A proline set within a helix, its ring offering a small nonpolar surface, was the most distinctive residue of the site studied on RecX, a regulatory protein from an Acidobacteriota bacterium. All structures and outcomes described here came from computation, and no binding was measured.

The target sequence, possibly one domain of the protein, was: MREGDLLDRAMRLLAIRDHSEAELARKLFRHGSSAEVQAVLADLRARGYLNDQALGYRRALYLRTRKLIGNQRIAHELQRLGLDAKIIGPILDQVEDEVPEAVSLQEAVRARVAKSKLPRTRAELKRLFDFAVRLGYPPAAVREVLEPFFAALGSGEAD

The starting design, a 63-residue minibinder, was: MSELEEEIEQLESQLAELNNALEAAKNYKPPDSKRAKRKIKFLEGFIEIVEKNLKKAKKKLAQ

Co-folded model of the target and the binder:
Amino acid sequence: MREGDLLDRAMRLLAIRDHSEAELARKLFRHGSSAEVQAVLADLRARGYLNDQALGYRRALYLRTRKLIGNQRIAHELQRLGLDAKIIGPILDQVEDEVPEAVSLQEAVRARVAKSKLPRTRAELKRLFDFAVRLGYPPAAVREVLEPFFAALGSGEAD
Amino acid sequence: MSELEEEIEQLESQLAELNNALEAAKNYKPPDSKRAKRKIKFLEGFIEIVEKNLKKAKKKLAQ
Repeated sequence: MREGDLLDRAMRLLAIRDHSEAELARKLFRHGSSAEVQAVLADLRARGYLNDQALGYRRALYLRTRKLIGNQRIAHELQRLGLDAKIIGPILDQVEDEVPEAVSLQEAVRARVAKSKLPRTRAELKRLFDFAVRLGYPPAAVREVLEPFFAALGSGEAD
Repeated sequence: MSELEEEIEQLESQLAELNNALEAAKNYKPPDSKRAKRKIKFLEGFIEIVEKNLKKAKKKLAQ
């Protein structure tokens, strides 16, 4: 496979959607040598068609703001995209500067309660707690957000 | 006590605890920080939800 043909194939893939370098490399290895693939990837990076930092940031910001996802799950999703572990932390730091994890947690809990019912039993509160942890939020942060509701169960104990 | 009366008591307990947390957040140092403002907004949102549910439950009990 000539380098020019491999480049044409890479450009066709990128025209459909963004790819991480690792994802694109995996697809190109079917059609070219390692040296040819590395040369194409370097060329695309230099031209600005590949930028794992930018791709990761856009994906993480989307997950934070539109899906209200916590850092643990965002990191897992970025790893699944093939992003180098060394850039995931910095990406999460960038997202934190724009939309703090604490803010998205508060909104996720509010939205869940608004669409269902107020948790009135220990079992209902545990389900809400587990829901937030499953979204990728730290259990300690979730406990802090839900503290008034847990305290209200203790306050109602006499009746 | 009826199920509706139990619901009202639980909602009143939740409202009391949310108001306690709201007052605590108003006393965060430094005052008017972004952290304090975010916590206050969050708590006010939940207080509104609890108040709506409490009003509906009390109206139903009166009927």

The proline was target P148, which shared a helix with E144, V145 and F149. Another target helix supplied Q106, V109, R110, V113 and A114, followed by a loop from S116 to R120. The binder's first helix ran past R120, A152 and P148, while its second presented F42, F46, I49, V50 and N53. Below, residues numbered 100 or higher belong to the target and all others to the binder. Each trial was compared with the working design, the best obtained up to that point.

The first trial, N19K/A21Q/K56E, ranked far worse than the starting design. N19 and K56 had made no lasting target contact, and A21 had only grazed P148. The variant could not be placed reliably on the target, and the loss of such peripheral contacts did not explain why.

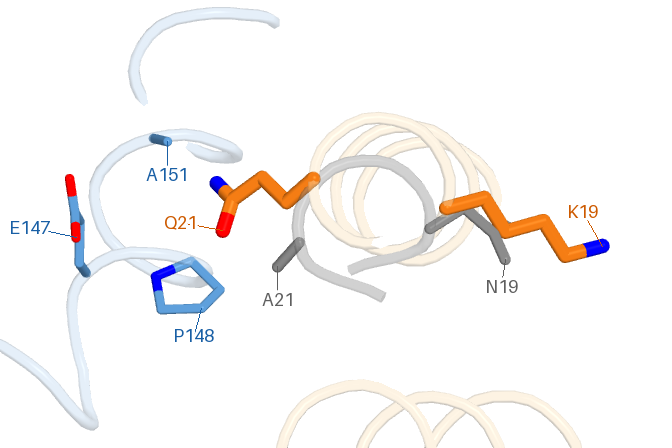
Binder replacements A21Q and N19K near target E147, P148 and A151, with old side chains in gray, new ones in orange and target residues in blue. These views use one predicted model apiece and draw its polar contacts as dashes; the text follows the consensus of the predictions, so the two can differ.

A21Q/V50A/N53K underperformed in silico. V50 and N53 had both rested against L118 in the target loop, and changing them together may have disturbed that contact. With no dependable pose for the variant, however, no single replacement could be blamed.

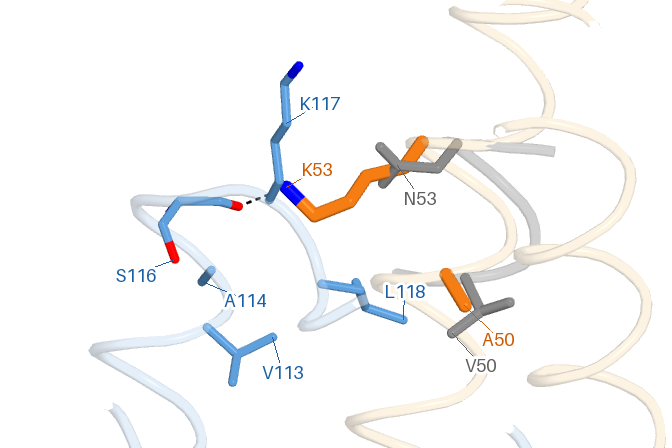
N53K and V50A beside target V113, A114 and the S116 to L118 stretch.

M1R/Q10A/F42L was superior by the score and became the working design. R1, like the methionine before it, stayed off the target, and A10 still lay against R120. L42 kept the phenylalanine's contacts with Q106 and V145, while F46 gained V145 and I49 gained V113. A smaller side chain at 42 may have let the second helix settle closer, although the three replacements were not separated.

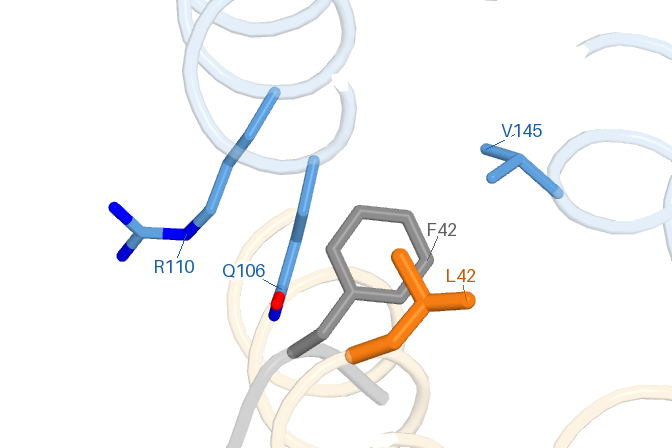
F42L with target Q106, R110 and V145.

E7L/L18Y/I49D ranked far worse and yielded no credible complex. E7 had lain against R120, L18 against P148, and I49 against R110, V113, A114 and L118. Putting a carboxylate on that largely nonpolar patch was a plausible cause, but the lost charge near R120 or the bulkier tyrosine could also have contributed.

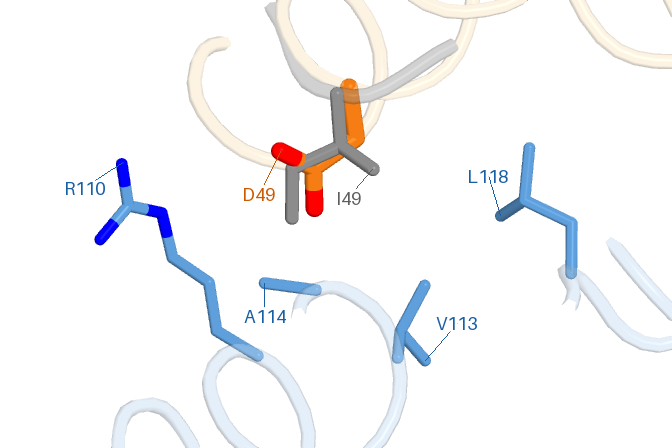
I49D, overlaid on the earlier pose, among target R110, V113, A114 and L118.

E7D/R38H/L43I was far inferior by the score, with its placement left uncertain. Aspartate shortened the side chain that had reached R120, whereas R38 had only brushed P100 and Q106, and L43 had only brushed P148. These modest contacts did not account for so large a decline.

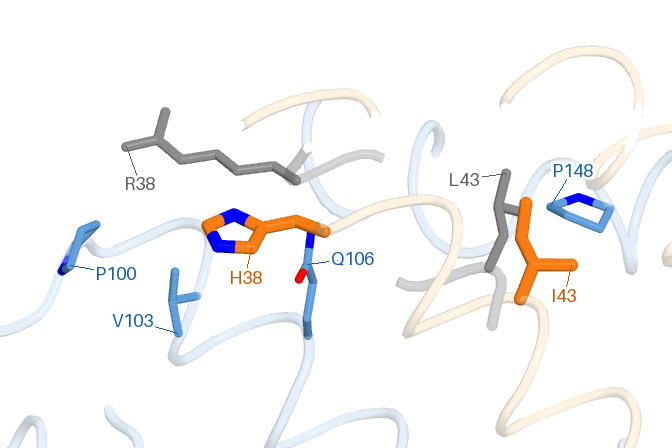
R38H and L43I near target P100, V103, Q106 and P148.

V50A alone ranked about level with the working design and was not adopted. Alanine largely withdrew from L118, but Q14 moved against that leucine, E7 formed a salt bridge with R120 and L11 also reached R120. The contacts of A10 with R120, Q14 with A152 and L42 with V145 lapsed, so gains and losses appeared to cancel.

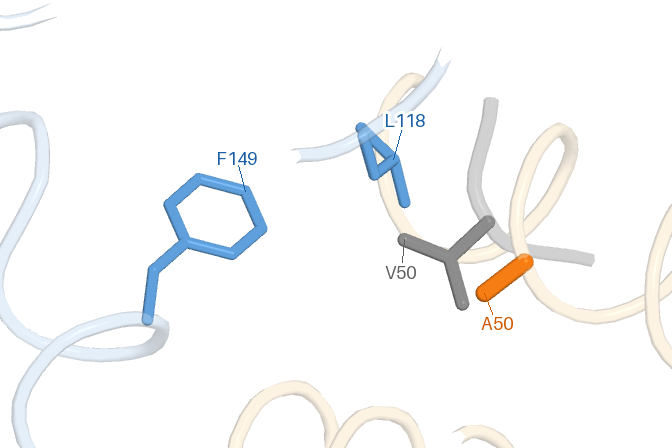
V50A beside target L118 and F149.

F46Y underperformed by a wide margin in silico. F46 had nestled among V109, V145 and F149, and the addition of one hydroxyl left no trustworthy pose. The likely reason was that this nonpolar pocket offered neither room nor a hydrogen-bonding partner to repay the cost of burying a polar group.

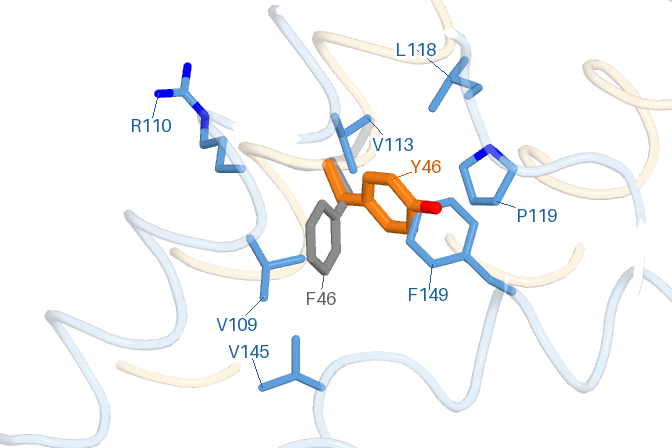
F46Y, overlaid on the earlier pose, among target V109, V113, L118, V145 and F149.

E3D/E17I/A21M ranked far worse. E3 had been clear of the target and A21 at the edge of P148, but E17 had covered P148, A151 and A152 and hydrogen-bonded to S155. Two nonpolar side chains may have suited this partly polar rim poorly, though the variant's pose was too uncertain to show it.

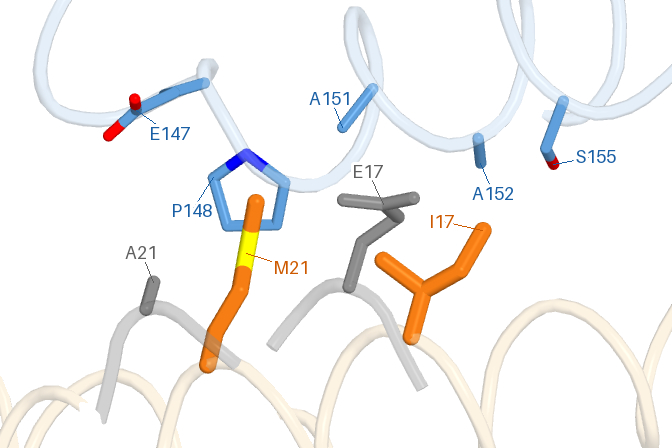
E17I and A21M near target P148, A151, A152 and S155.

E9R/L18A/L42N was likewise far inferior by the score and had no well-defined pose. E9 had made no stable contact, but L18 had met P148, and L42 had met Q106 and V145. Truncating one leucine and making the other polar probably removed hydrophobic surface needed against the target or between the binder's helices.

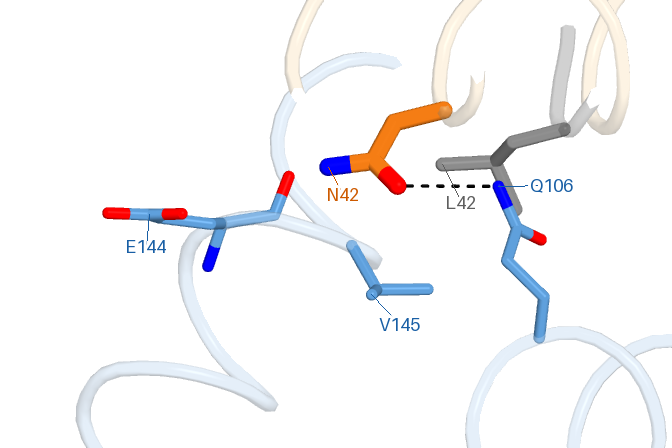
L42N with target Q106, E144 and V145.

E17Q/A21Q/V50A outperformed the working design in silico and took its place. Q21 reached where alanine could not, lying against P148 and hydrogen-bonding to its backbone. Q17 retained only A152, and A50 had little contact with L118. The binder also shifted, bringing Q14 and F46 onto L118 and L43 onto P148, while E7 left R120, Q14 left F149 and S13 lost its hydrogen bond to A152. Since V50A alone had been neutral, the glutamines probably mattered, but neither was tested singly.

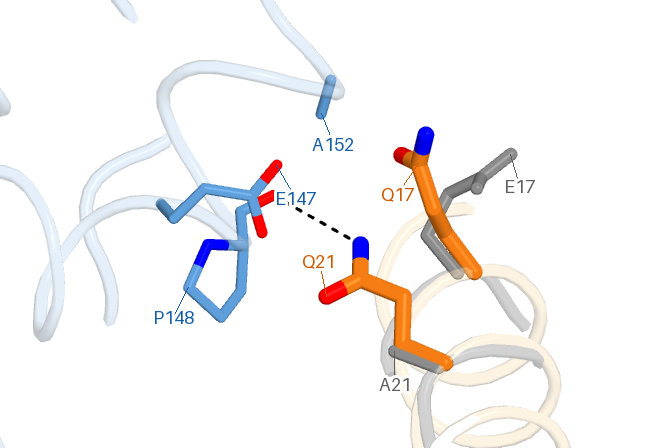
E17Q and A21Q near target E147, P148 and A152, with the old binder overlaid on the new pose.

I49N ranked far worse. Isoleucine had spanned V113, A114 and L118; asparagine kept L118 and hydrogen-bonded to the V113 backbone, but no longer covered V113 or A114, and F46 also lost V113. The new hydrogen bond seemed a poor exchange for hydrophobic coverage, consistent with the earlier variant carrying aspartate here.

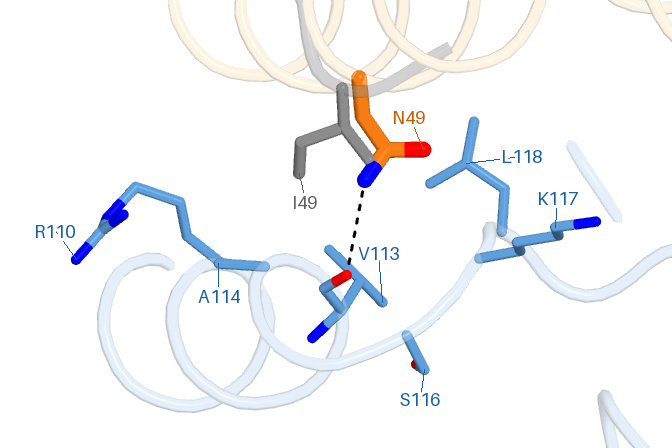
I49N among target R110, V113, A114 and L118.

L42I was superior by the score and was carried forward. Isoleucine touched the same Q106 and V145, so the visible differences lay elsewhere: F46 reached P148, E48 paired with R110, R38 displaced R35 as the salt-bridge partner of E144, and Q17 left A152. Branching nearer the backbone may have adjusted the seating of the helix while keeping this position nonpolar.

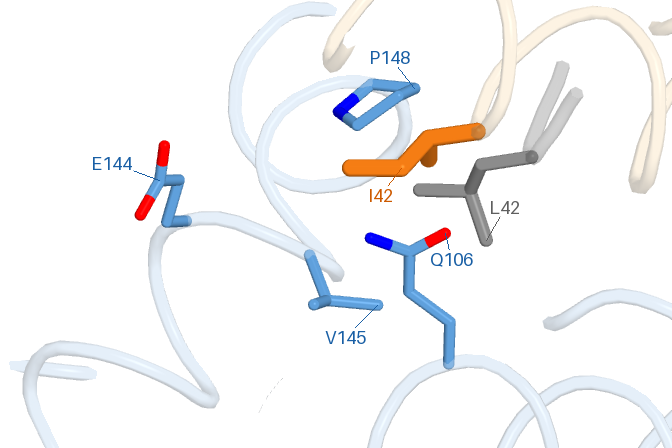
L42I with target Q106, E144, V145 and P148.

N53K ranked better and joined the working design. Asparagine had only skimmed S116 and K117, whereas lysine laid its chain along A114 and L118 and hydrogen-bonded to the backbone of A114 and S116. An amino group is well suited to the free carbonyls at the end of a helix. I42 gained P148 and A50 gained L118, as Q14, F46 and I49 drew away from that leucine. N53K had underperformed alongside A21Q and V50A in the second trial, yet all three were now present, suggesting that their value depended on the surrounding sequence.

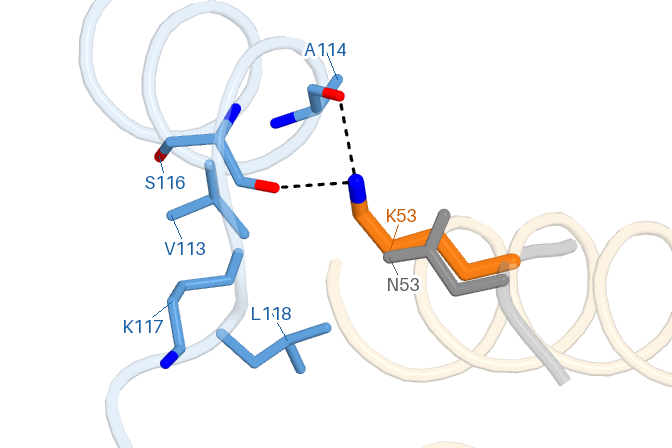
N53K beside target V113, A114, S116, K117 and L118.

L11H/K39V/F46R fell far behind in silico, and no convincing complex was obtained. L11 had been marginal to L118 and R120, and K39 to E147, whereas F46 had sat against V109, P148 and F149. A charge in the pocket that had not tolerated tyrosine was the likeliest cause, although it was not isolated.

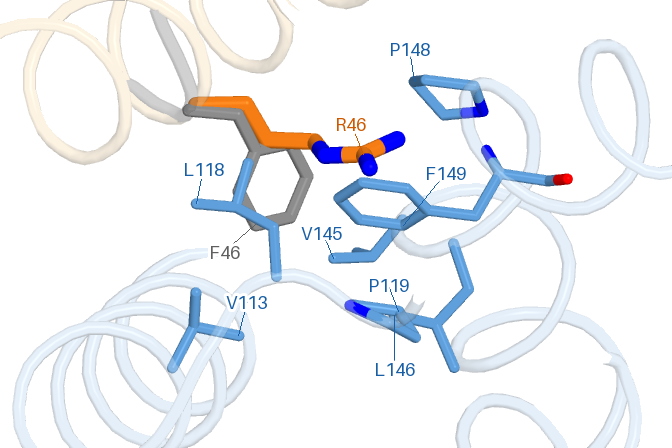
F46R, overlaid on the earlier pose, among target V113, L118, V145, P148 and F149.

R38I was essentially equivalent by the score, and arginine was retained. Isoleucine gave up the salt bridge with E144 and found no other target partner. That ion pair therefore appeared to contribute little, as is common where charges remain exposed to water.

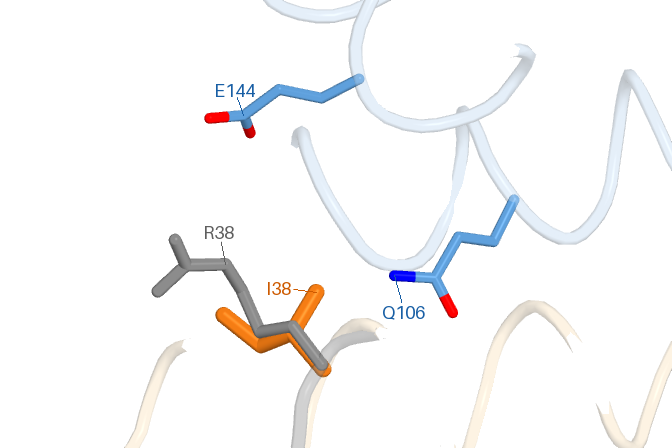
R38I near target Q106 and E144.

K53T ranked worse. Threonine lost the lysine's backbone hydrogen bonds and its contact with A114 and L118, and F46 took over from A50 against L118. Together with the result for asparagine, this suggested that position 53 needed length as well as a hydrogen-bond donor.

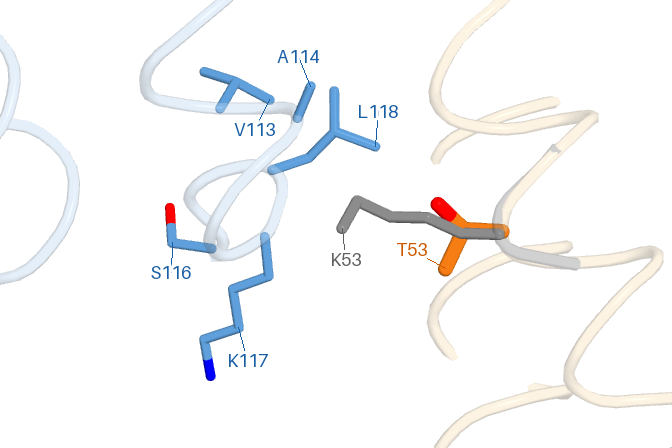
K53T beside target A114, S116, K117 and L118.

R38K/L43K/A50G was inferior by the score. K38 preserved the salt bridge with E144, and K43 stayed against P148 while adding a salt bridge with E147. G50 hardly reached L118, which also lost K53 but gained F46. The extra ion pair did not rescue the variant, perhaps because glycine weakened both the helix and its fit to the loop.

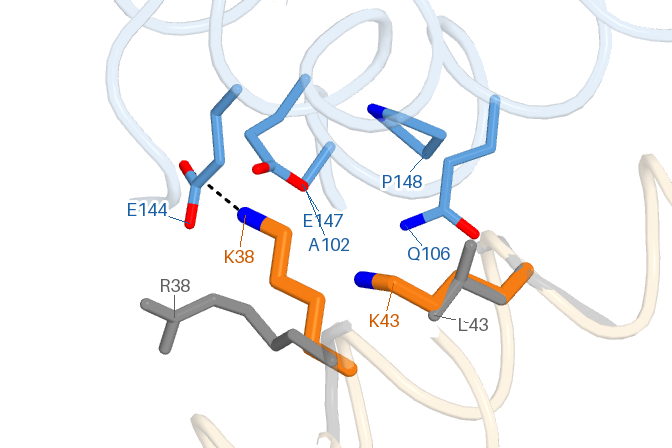
R38K and L43K near target Q106, E144, E147 and P148.

L43F underperformed in silico. Phenylalanine lay against P148 just as leucine had, so the contacts did not explain the decline. The larger ring may simply have fitted less comfortably there.

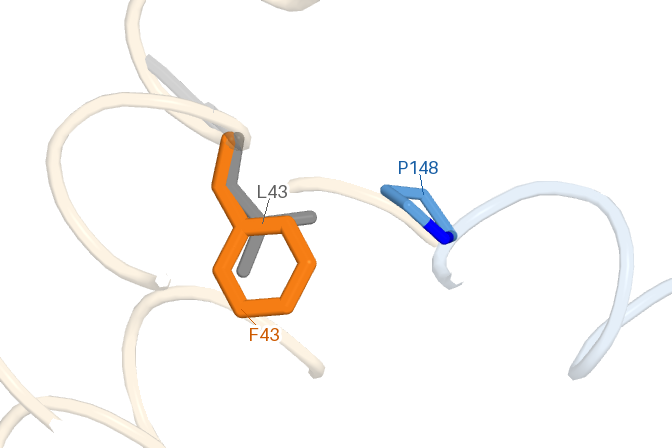
L43F against target P148.

The best design overall was therefore the one reached with N53K, carrying M1R/Q10A/E17Q/A21Q/F42I/V50A/N53K relative to the start. It ranked far better than the starting design, and its interface was predicted with confidence.

Its sequence was: RSELEEEIEALESQLAQLNNQLEAAKNYKPPDSKRAKRKIKILEGFIEIAEKKLKKAKKKLAQ

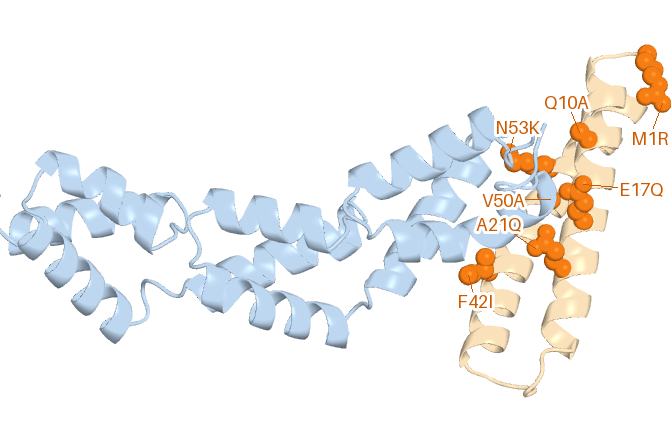
The final complex, with the target in pale blue, the binder in pale orange and side chains differing from the start as orange spheres.

The predictions favored a binder with a nonpolar core on its second helix: phenylalanine at 46 against target V109, P148 and F149, isoleucine at 49 over V113 and A114, isoleucine at 42 against Q106 and V145, and leucine rather than phenylalanine at 43 beside P148. Around this core they favored long side chains able to hydrogen-bond to the target backbone, most clearly lysine at 53 for A114 and S116 and, less certainly, glutamine at 21 for P148. In the final model, E7, A10 and Q14 gathered around R120 and Q17 met A152, though none was tested alone. Position 50 accepted alanine or valine beside L118, and the salt bridge from position 38 appeared dispensable. The changes to avoid, by these predictions, were polar or charged groups at 46 and 49, probably also at 42, and a short side chain at 53.